The target is bacterial ribosome-binding factor A, a protein that helps the small ribosomal subunit mature. The site on it combines a short strand, neighbouring loops and helical surfaces, with both hydrophobic and charged side chains.

Target sequence: MDHNKPYDRIERVNNQILDILGDILIRHIDLRHLGFVTFTKIDVSRDLRLARVYYSVLNQKFSKDQLNIEINKCRKPFKKYLAPELTMKHTPDLRFYFDDTYEYTEYVSDLINKLDKSDN

Starting binder, an antibody Fv: VH: QVQLVQSGAEVKKPGASVKVSCKASGYTFTDYAMNWVRQATGQGLEWMGWMYSPYDVEGYAQKFQGRVTMTRNTSISTAYMELSSLRSEDTAVYYCARESYQYGVAYNYYMDVWGQGTTVTVSS VL: QSVLTQPPSVSAAPGQKVTISCSGSSSKLRKANVYWYQQLPGTAPKLLIYSNNKRASGIPDRFSGSKSGTSATLGITGLQTGDEADYYCGTLIQLVGIQTVFGGGTKLTVL

This is the structural model for those sequences.
Amino acid sequence: MDHNKPYDRIERVNNQILDILGDILIRHIDLRHLGFVTFTKIDVSRDLRLARVYYSVLNQKFSKDQLNIEINKCRKPFKKYLAPELTMKHTPDLRFYFDDTYEYTEYVSDLINKLDKSDN
Amino acid sequence: QVQLVQSGAEVKKPGASVKVSCKASGYTFTDYAMNWVRQATGQGLEWMGWMYSPYDVEGYAQKFQGRVTMTRNTSISTAYMELSSLRSEDTAVYYCARESYQYGVAYNYYMDVWGQGTTVTVSS
Amino acid sequence: QSVLTQPPSVSAAPGQKVTISCSGSSSKLRKANVYWYQQLPGTAPKLLIYSNNKRASGIPDRFSGSKSGTSATLGITGLQTGDEADYYCGTLIQLVGIQTVFGGGTKLTVL
């Protein structure tokens, strides 16, 4: 798909940020006190100033509202670690949103595990 | 000094459940996550999941989701792993392992202290 | 198959050096921290190396770790018969949630 130059750039930025945030979660910022958190998709604004970060939680123990409050307290630390990994002039601000499309998290988890091939 | 002592060997029939205990000593139990890892005879290590005792949160490998429950009793510094609907392929040695977290960096999740292991045999 | 690939076995004589590789199937290993565990026969695993190249407390300096790109290496010099064991690499990876994964293990035989 190469029909829309701004669209192609936005998708590349989305994927890049998703990868980097996943690495930050492993290496720098621990969210394990909130549960088994997975970042599911990124939606960067057209001006590249805001990134909507969607996440799901396996074995959810807290409400969506509680999770959104707690995860969004980490916006500045995530942005801090994100900035040196991007070559963009401005690092987008981050907003975290619970991914409602992952209400079947266990089912989706099984599908993702199968796509990574059998582990035995 | 730091020590994890697991409950004794278990023999179970298919369809049953097993609950393995892991008693910690020599450190503040609630400061560390506990992992559970199993190893079938002659096979490699297989991560089952973890539990973070201060916040009563846990995560399981997808393979065990729905069959495993990890719990703890903080007053006696003891973690538990229960596996239900046992099959012959669940025959293995089950280990608890403390995850190092106190270095102030999320990037150093590794298992620095292991229990002695609990053999669970599932046979008809 | 394991996300981390190790040779199933290696062997060397006492006093020699051996290396055990651990390579990832994805580029994520490039930024990941790799850990090494030793499992002597009939015992629980023991941490040898953390953060790619740092020895755990009490581990002699003839054990070393290194990482380059998507490959990590455990080195053992001055090989002793007591080093005969299974060796596992491990790392954290984002699948559904952050999970620990181990390599398939390498059996070291000291001849």

Numbering is sequential along each chain and follows no antibody scheme. Binder residues are marked heavy or light, and unmarked residues belong to the target. All structures and binding effects here are computed, not measured.

## Step 1: heavy V57L

Against the starting design, heavy V57L is predicted to make a poorer binder. The CDR-H2 valine rests against the target's H33 and G35, whereas the leucine variant cannot be placed reliably. A longer side chain may not fit so close to this loop, and valine stays.

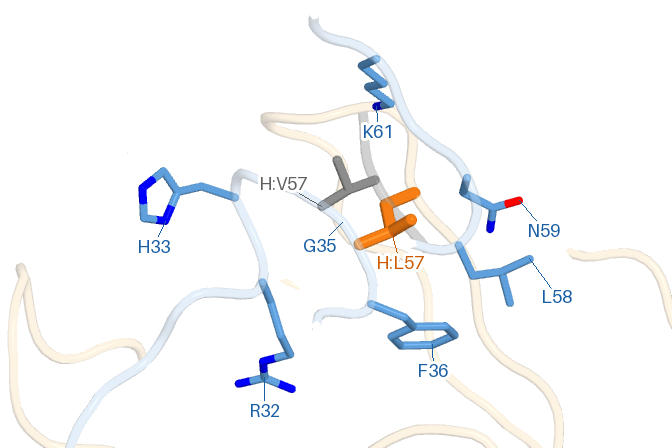
Heavy V57L near H33 and G35, with the old side chain gray, the new one orange and target residues blue. Dashes in these pictures mark polar contacts in a single prediction; the text goes by what most predictions agree on, which may be fewer bonds.

## Step 2: light Q94Y

With light Q94Y, the binder should hold the target more tightly than the starting design does. The CDR-L3 glutamine only grazes the site. Tyrosine lies against G22, L25, I26 and T38 and hydrogen-bonds to the F39 backbone. Covering this largely hydrophobic patch apparently outweighs a lost salt bridge between light K31 and the target's E85. The mutation is kept.

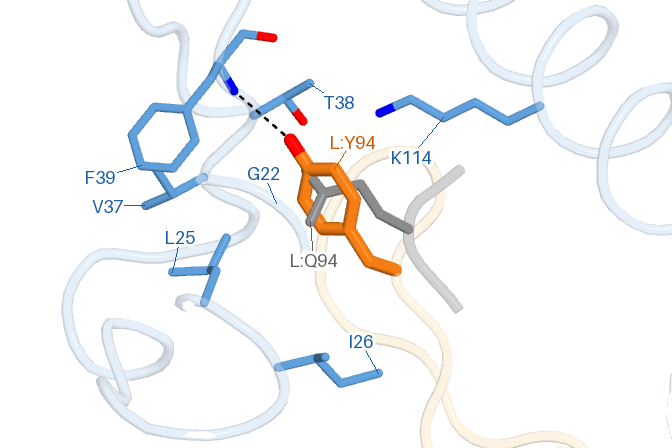
Light Q94Y with target G22, L25, I26, T38 and F39.

## Step 3: light Q99W

In the prediction, light Q99W looks like a setback from the best design so far. Tryptophan at this CDR-L3 position retains glutamine's contact with F36 and also reaches I112. Its bulk, or the loss of the polar amide, may cost more than that contact returns. Glutamine stays.

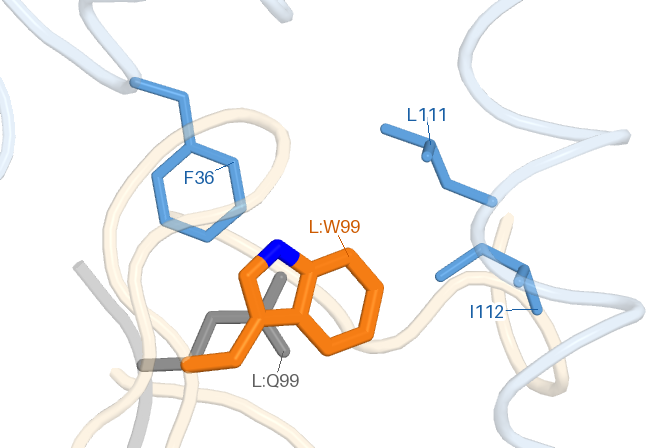
Light Q99W with target F36, L111 and I112.

## Step 4: heavy A106S

Heavy A106S is classed as neutral for predicted affinity. The CDR-H3 alanine brushes R27 and H28, while serine finds no lasting partner. Light K31 trades its salt bridge from the target's D23 to E85, and heavy Y109 stops leaning on D30. These shifts may cancel, and alanine is retained.

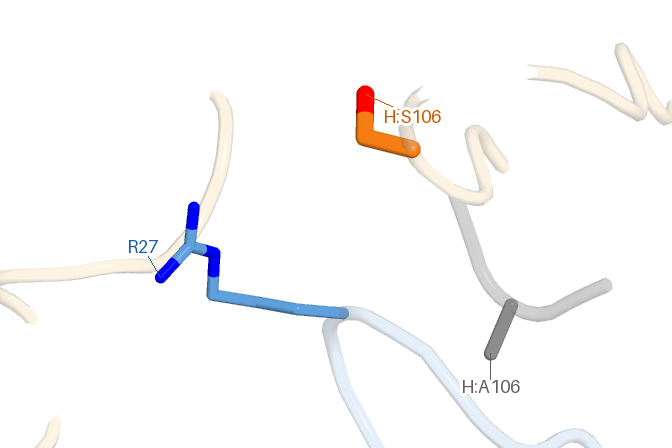
Heavy A106S near target R27, with the old binder laid onto the new pose.

## Step 5: light A32Y

Against the best design so far, light A32Y is predicted to leave binding about unchanged. The CDR-L1 alanine has no stable contact, whereas tyrosine touches D23 and I26 and hydrogen-bonds to D23. Stripping water from the polar groups may offset the gain. The mutation is set aside.

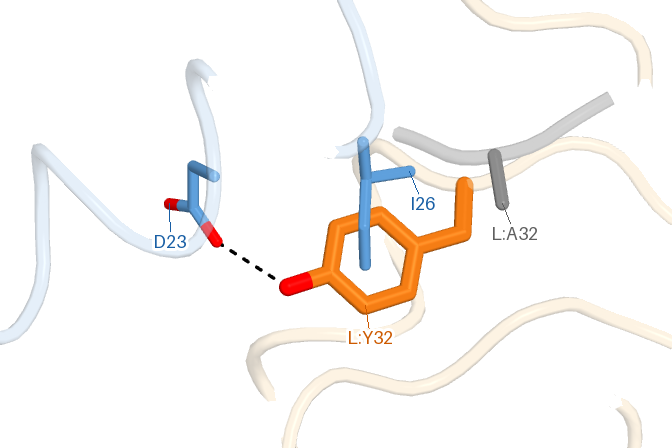
Light A32Y with target D23 and I26.

## Step 6: light L95E

The binder with light L95E should bind far more weakly than the best design so far. The CDR-L3 leucine sits against L111, and with glutamate no dependable complex emerges. A charge probably suits this hydrophobic contact poorly, and leucine stays.

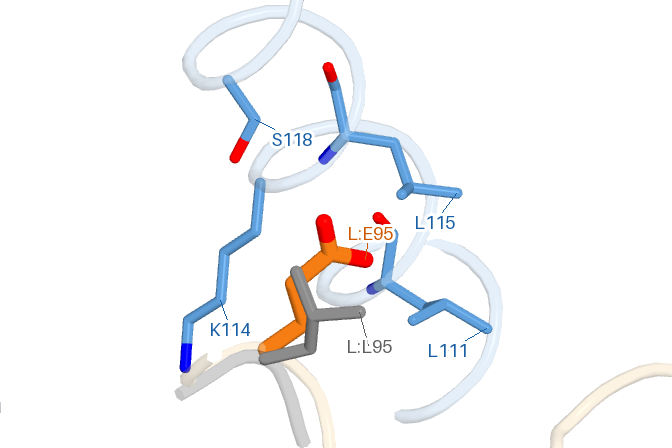
Light L95E laid onto the earlier design's pose, with target L111, K114 and L115.

## Step 7: heavy G104N

As modelled, heavy G104N looks like a wash. Neither glycine nor asparagine at this CDR-H3 position engages the target consistently, which probably explains the indifference. Glycine remains.

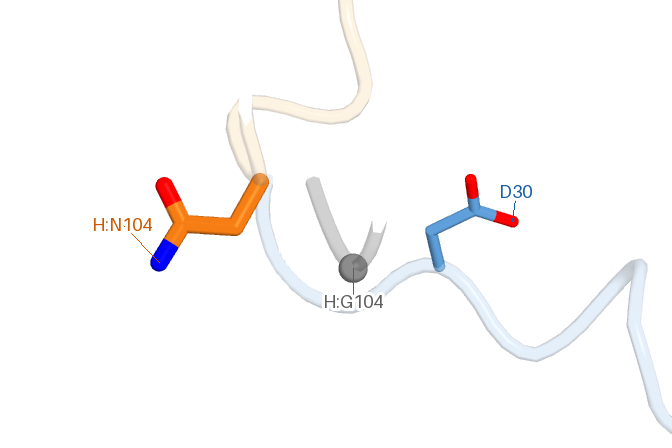
Heavy G104N with target D30.

## Step 8: light A32G

Light A32G is predicted to be affinity-enhancing. Alanine makes no persistent contact and glycine only skims I26, so the contacts do not explain the gain. Glycine's backbone freedom might let CDR-L1 settle more comfortably. The mutation is carried forward with light Q94Y.

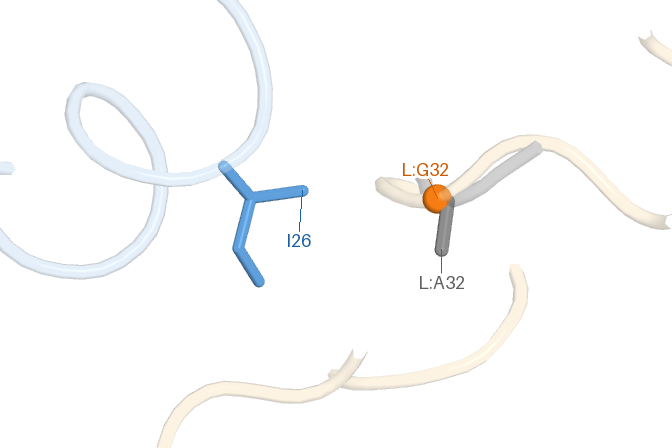
Light A32G beside target I26.

## Step 9: light G97L

Against the best design so far, light G97L is predicted to give a much poorer binder. This CDR-L3 glycine makes a backbone hydrogen bond to T38, and the leucine variant has no convincing placement. A side chain probably obstructs the close approach to the strand or distorts the loop. Glycine stays.

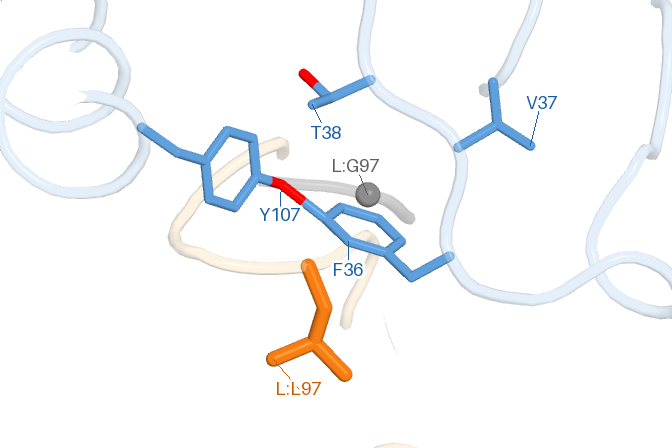
Light G97L with target F36, V37, T38 and Y107.

## Step 10: light I93F

With light I93F, the binder should bind about as tightly as the best design so far. The CDR-L3 isoleucine scarcely reaches I26, and phenylalanine holds no regular contact, suggesting a peripheral position. The mutation is not kept.

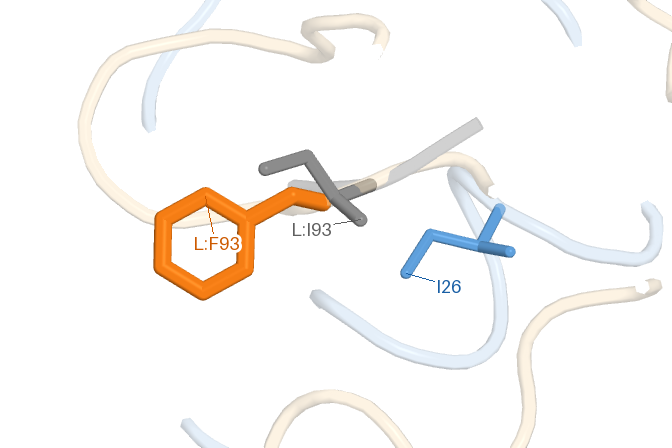
Light I93F near target I26.

## Step 11: heavy Y52S

Heavy Y52S looks like a move backward in predicted binding. The CDR-H2 tyrosine lies along R32 and H33, which serine hardly reaches. Heavy V57 also shifts from the target's G35 to H33, and heavy Q65 loses its hydrogen bond to N59. The broad ring seems to brace the target loop, and it is retained.

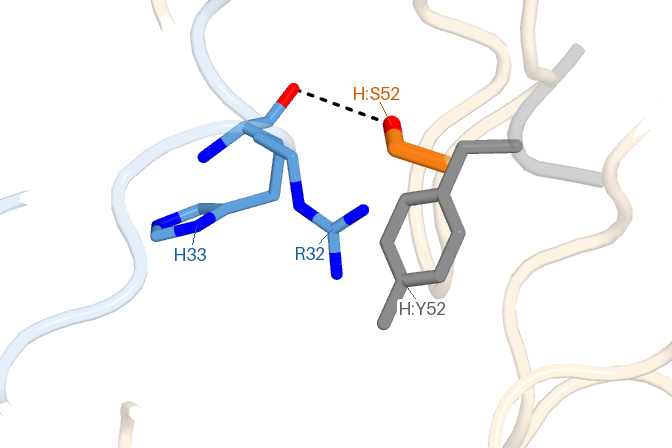
Heavy Y52S with target R32 and H33.

## Step 12: light Q99F

Light Q99F is computed to be strongly affinity-reducing. Glutamine rests on F36, but the phenylalanine variant yields no trustworthy arrangement. Both aromatics tried here lose ground, suggesting a need for a flexible, polar side chain. Size alone is no explanation, since the larger tryptophan keeps its footing. Glutamine stays.

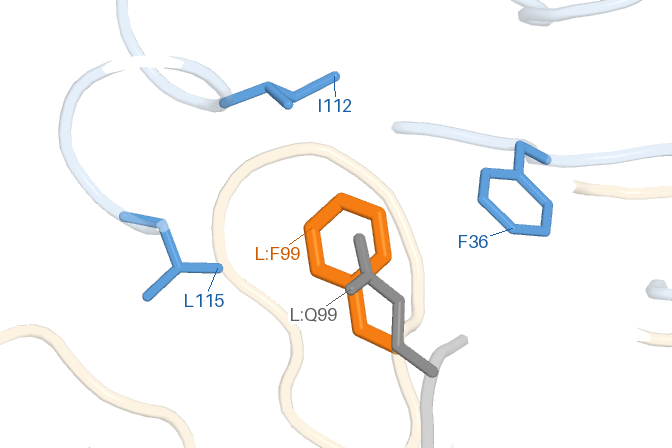
Light Q99F with target F36, I112 and L115.

## Step 13: heavy E99S

Against the best design so far, heavy E99S is predicted to weaken the binder greatly. The CDR-H3 glutamate forms a salt bridge with R32, which short, neutral serine cannot replace, and the variant's placement is uncertain. The charge pair is probably an anchor, and glutamate is kept.

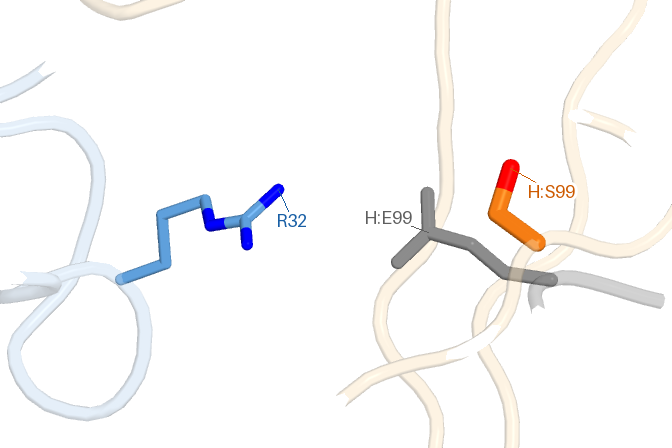
Heavy E99S beside target R32.

## Step 14: light Y94W

The binder with light Y94W should bind far less tightly than the best design so far. Tyrosine fits against G22, L25, I26 and T38 while bonding to the F39 backbone, but tryptophan gives no reliable complex. Its wider ring system, lacking the hydroxyl, probably cannot reproduce that fit. Tyrosine stays.

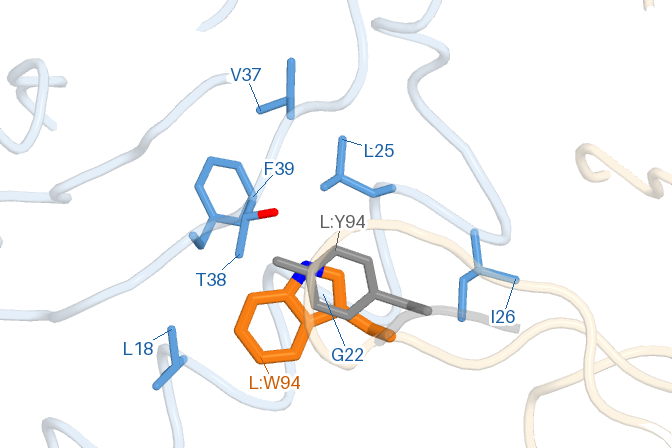
Light Y94W with target G22, L25, I26, T38 and F39.

## Step 15: heavy V57T

In the prediction, heavy V57T looks like an improvement. Valine now contacts G35 and K61, whereas threonine contacts G35 and F62 and hydrogen-bonds to the R32 backbone. Nearby, heavy W50 reaches G35, heavy D56 gains a backbone hydrogen bond to K61, and heavy Q65 meets L58. Unlike leucine, threonine preserves valine's compact branched shape while adding a hydroxyl, which plausibly explains the gain. It is carried forward.

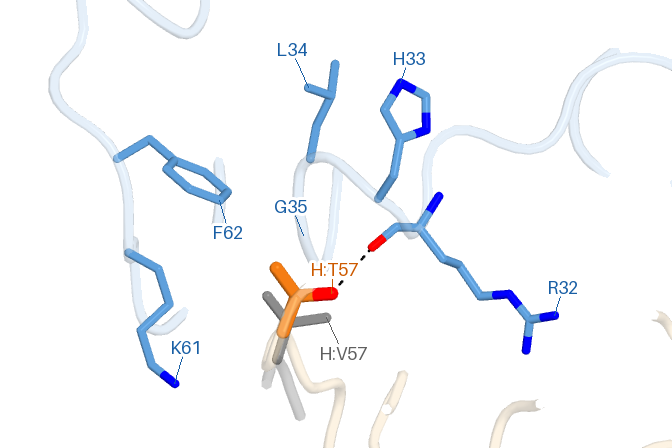
Heavy V57T with target R32, G35, K61 and F62.

## Step 16: light I93W

Light I93W is predicted to be affinity-neutral. Like phenylalanine, tryptophan gives up isoleucine's faint touch on I26. Light V96 gains contact with L58 as heavy Q65 loses it, and light L95 loses its backbone hydrogen bond to K114. The changes seem to balance, and isoleucine remains.

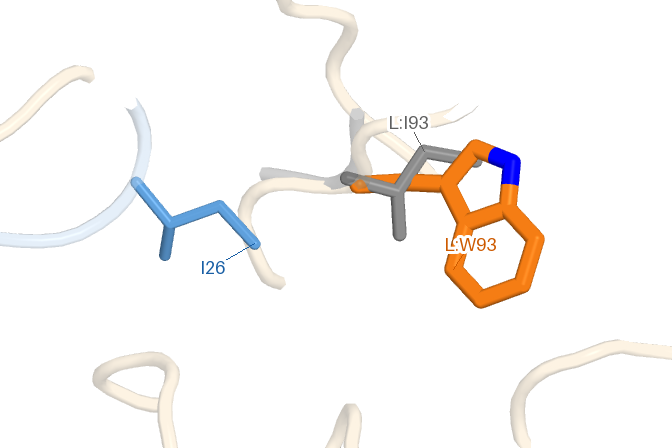
Light I93W near target I26.

## Step 17: light Y94K

Against the best design so far, light Y94K is predicted to make a far poorer binder. Lysine forms salt bridges with D19 and D23 in place of tyrosine's contacts with G22, L25, I26 and F39. The binder shifts, parting heavy Q62 from L111 and light L95 from K114. The new charge pairs apparently cannot repay the lost packing and hydrogen bonds. Tyrosine is retained.

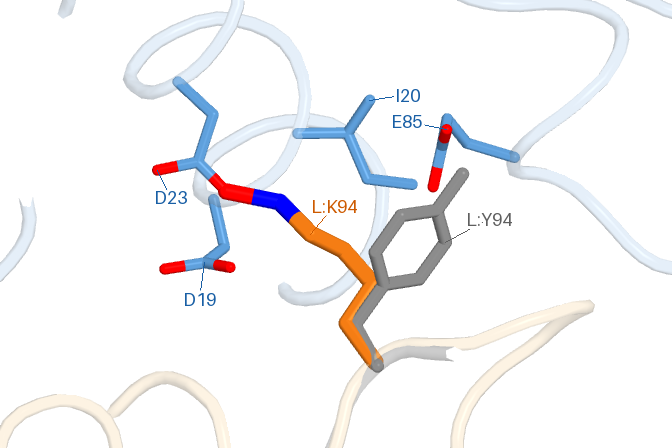
Light Y94K with target D19 and D23, the old binder laid onto the new pose.

## What the target wants

The best design overall carries light A32G/Q94Y and heavy V57T. It is predicted to bind far better than the starting design, with moderate confidence in the modelled interface.

Final sequence: VH: QVQLVQSGAEVKKPGASVKVSCKASGYTFTDYAMNWVRQATGQGLEWMGWMYSPYDTEGYAQKFQGRVTMTRNTSISTAYMELSSLRSEDTAVYYCARESYQYGVAYNYYMDVWGQGTTVTVSS VL: QSVLTQPPSVSAAPGQKVTISCSGSSSKLRKGNVYWYQQLPGTAPKLLIYSNNKRASGIPDRFSGSKSGTSATLGITGLQTGDEADYYCGTLIYLVGIQTVFGGGTKLTVL

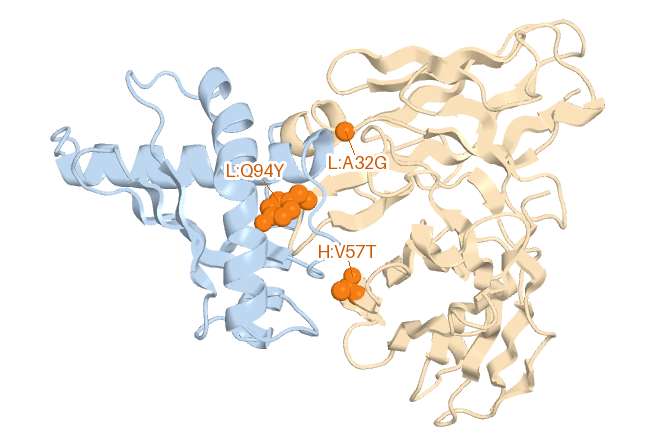
The final complex, with the target pale blue, the binder pale orange and side chains that differ from the start as orange spheres.

On the light chain, the predictions favor a closely fitted CDR-L3. That means tyrosine at light 94 to cover L25 and I26 and bond to the F39 backbone, hydrophobic leucine at light 95 against L111, glycine at light 97 beside T38, and glutamine at light 99 on F36. Glycine is also favored at light 32, for less clear reasons.

On the heavy chain, they favor a grip on the target's R32 loop: an acidic side chain at heavy 99, an aromatic ring at heavy 52, and a compact, hydrogen-bonding threonine at heavy 57. The replacements tried at light 93, heavy 104 and heavy 106 make little predicted difference.

The predictions argue against extra bulk at heavy 57 or light 97, tryptophan or lysine at light 94, a negative charge at light 95, aromatics at light 99, and trimming heavy 52 or heavy 99 to serine. New contacts alone do not ensure a predicted gain, so the shape and polarity of a side chain need to suit its position.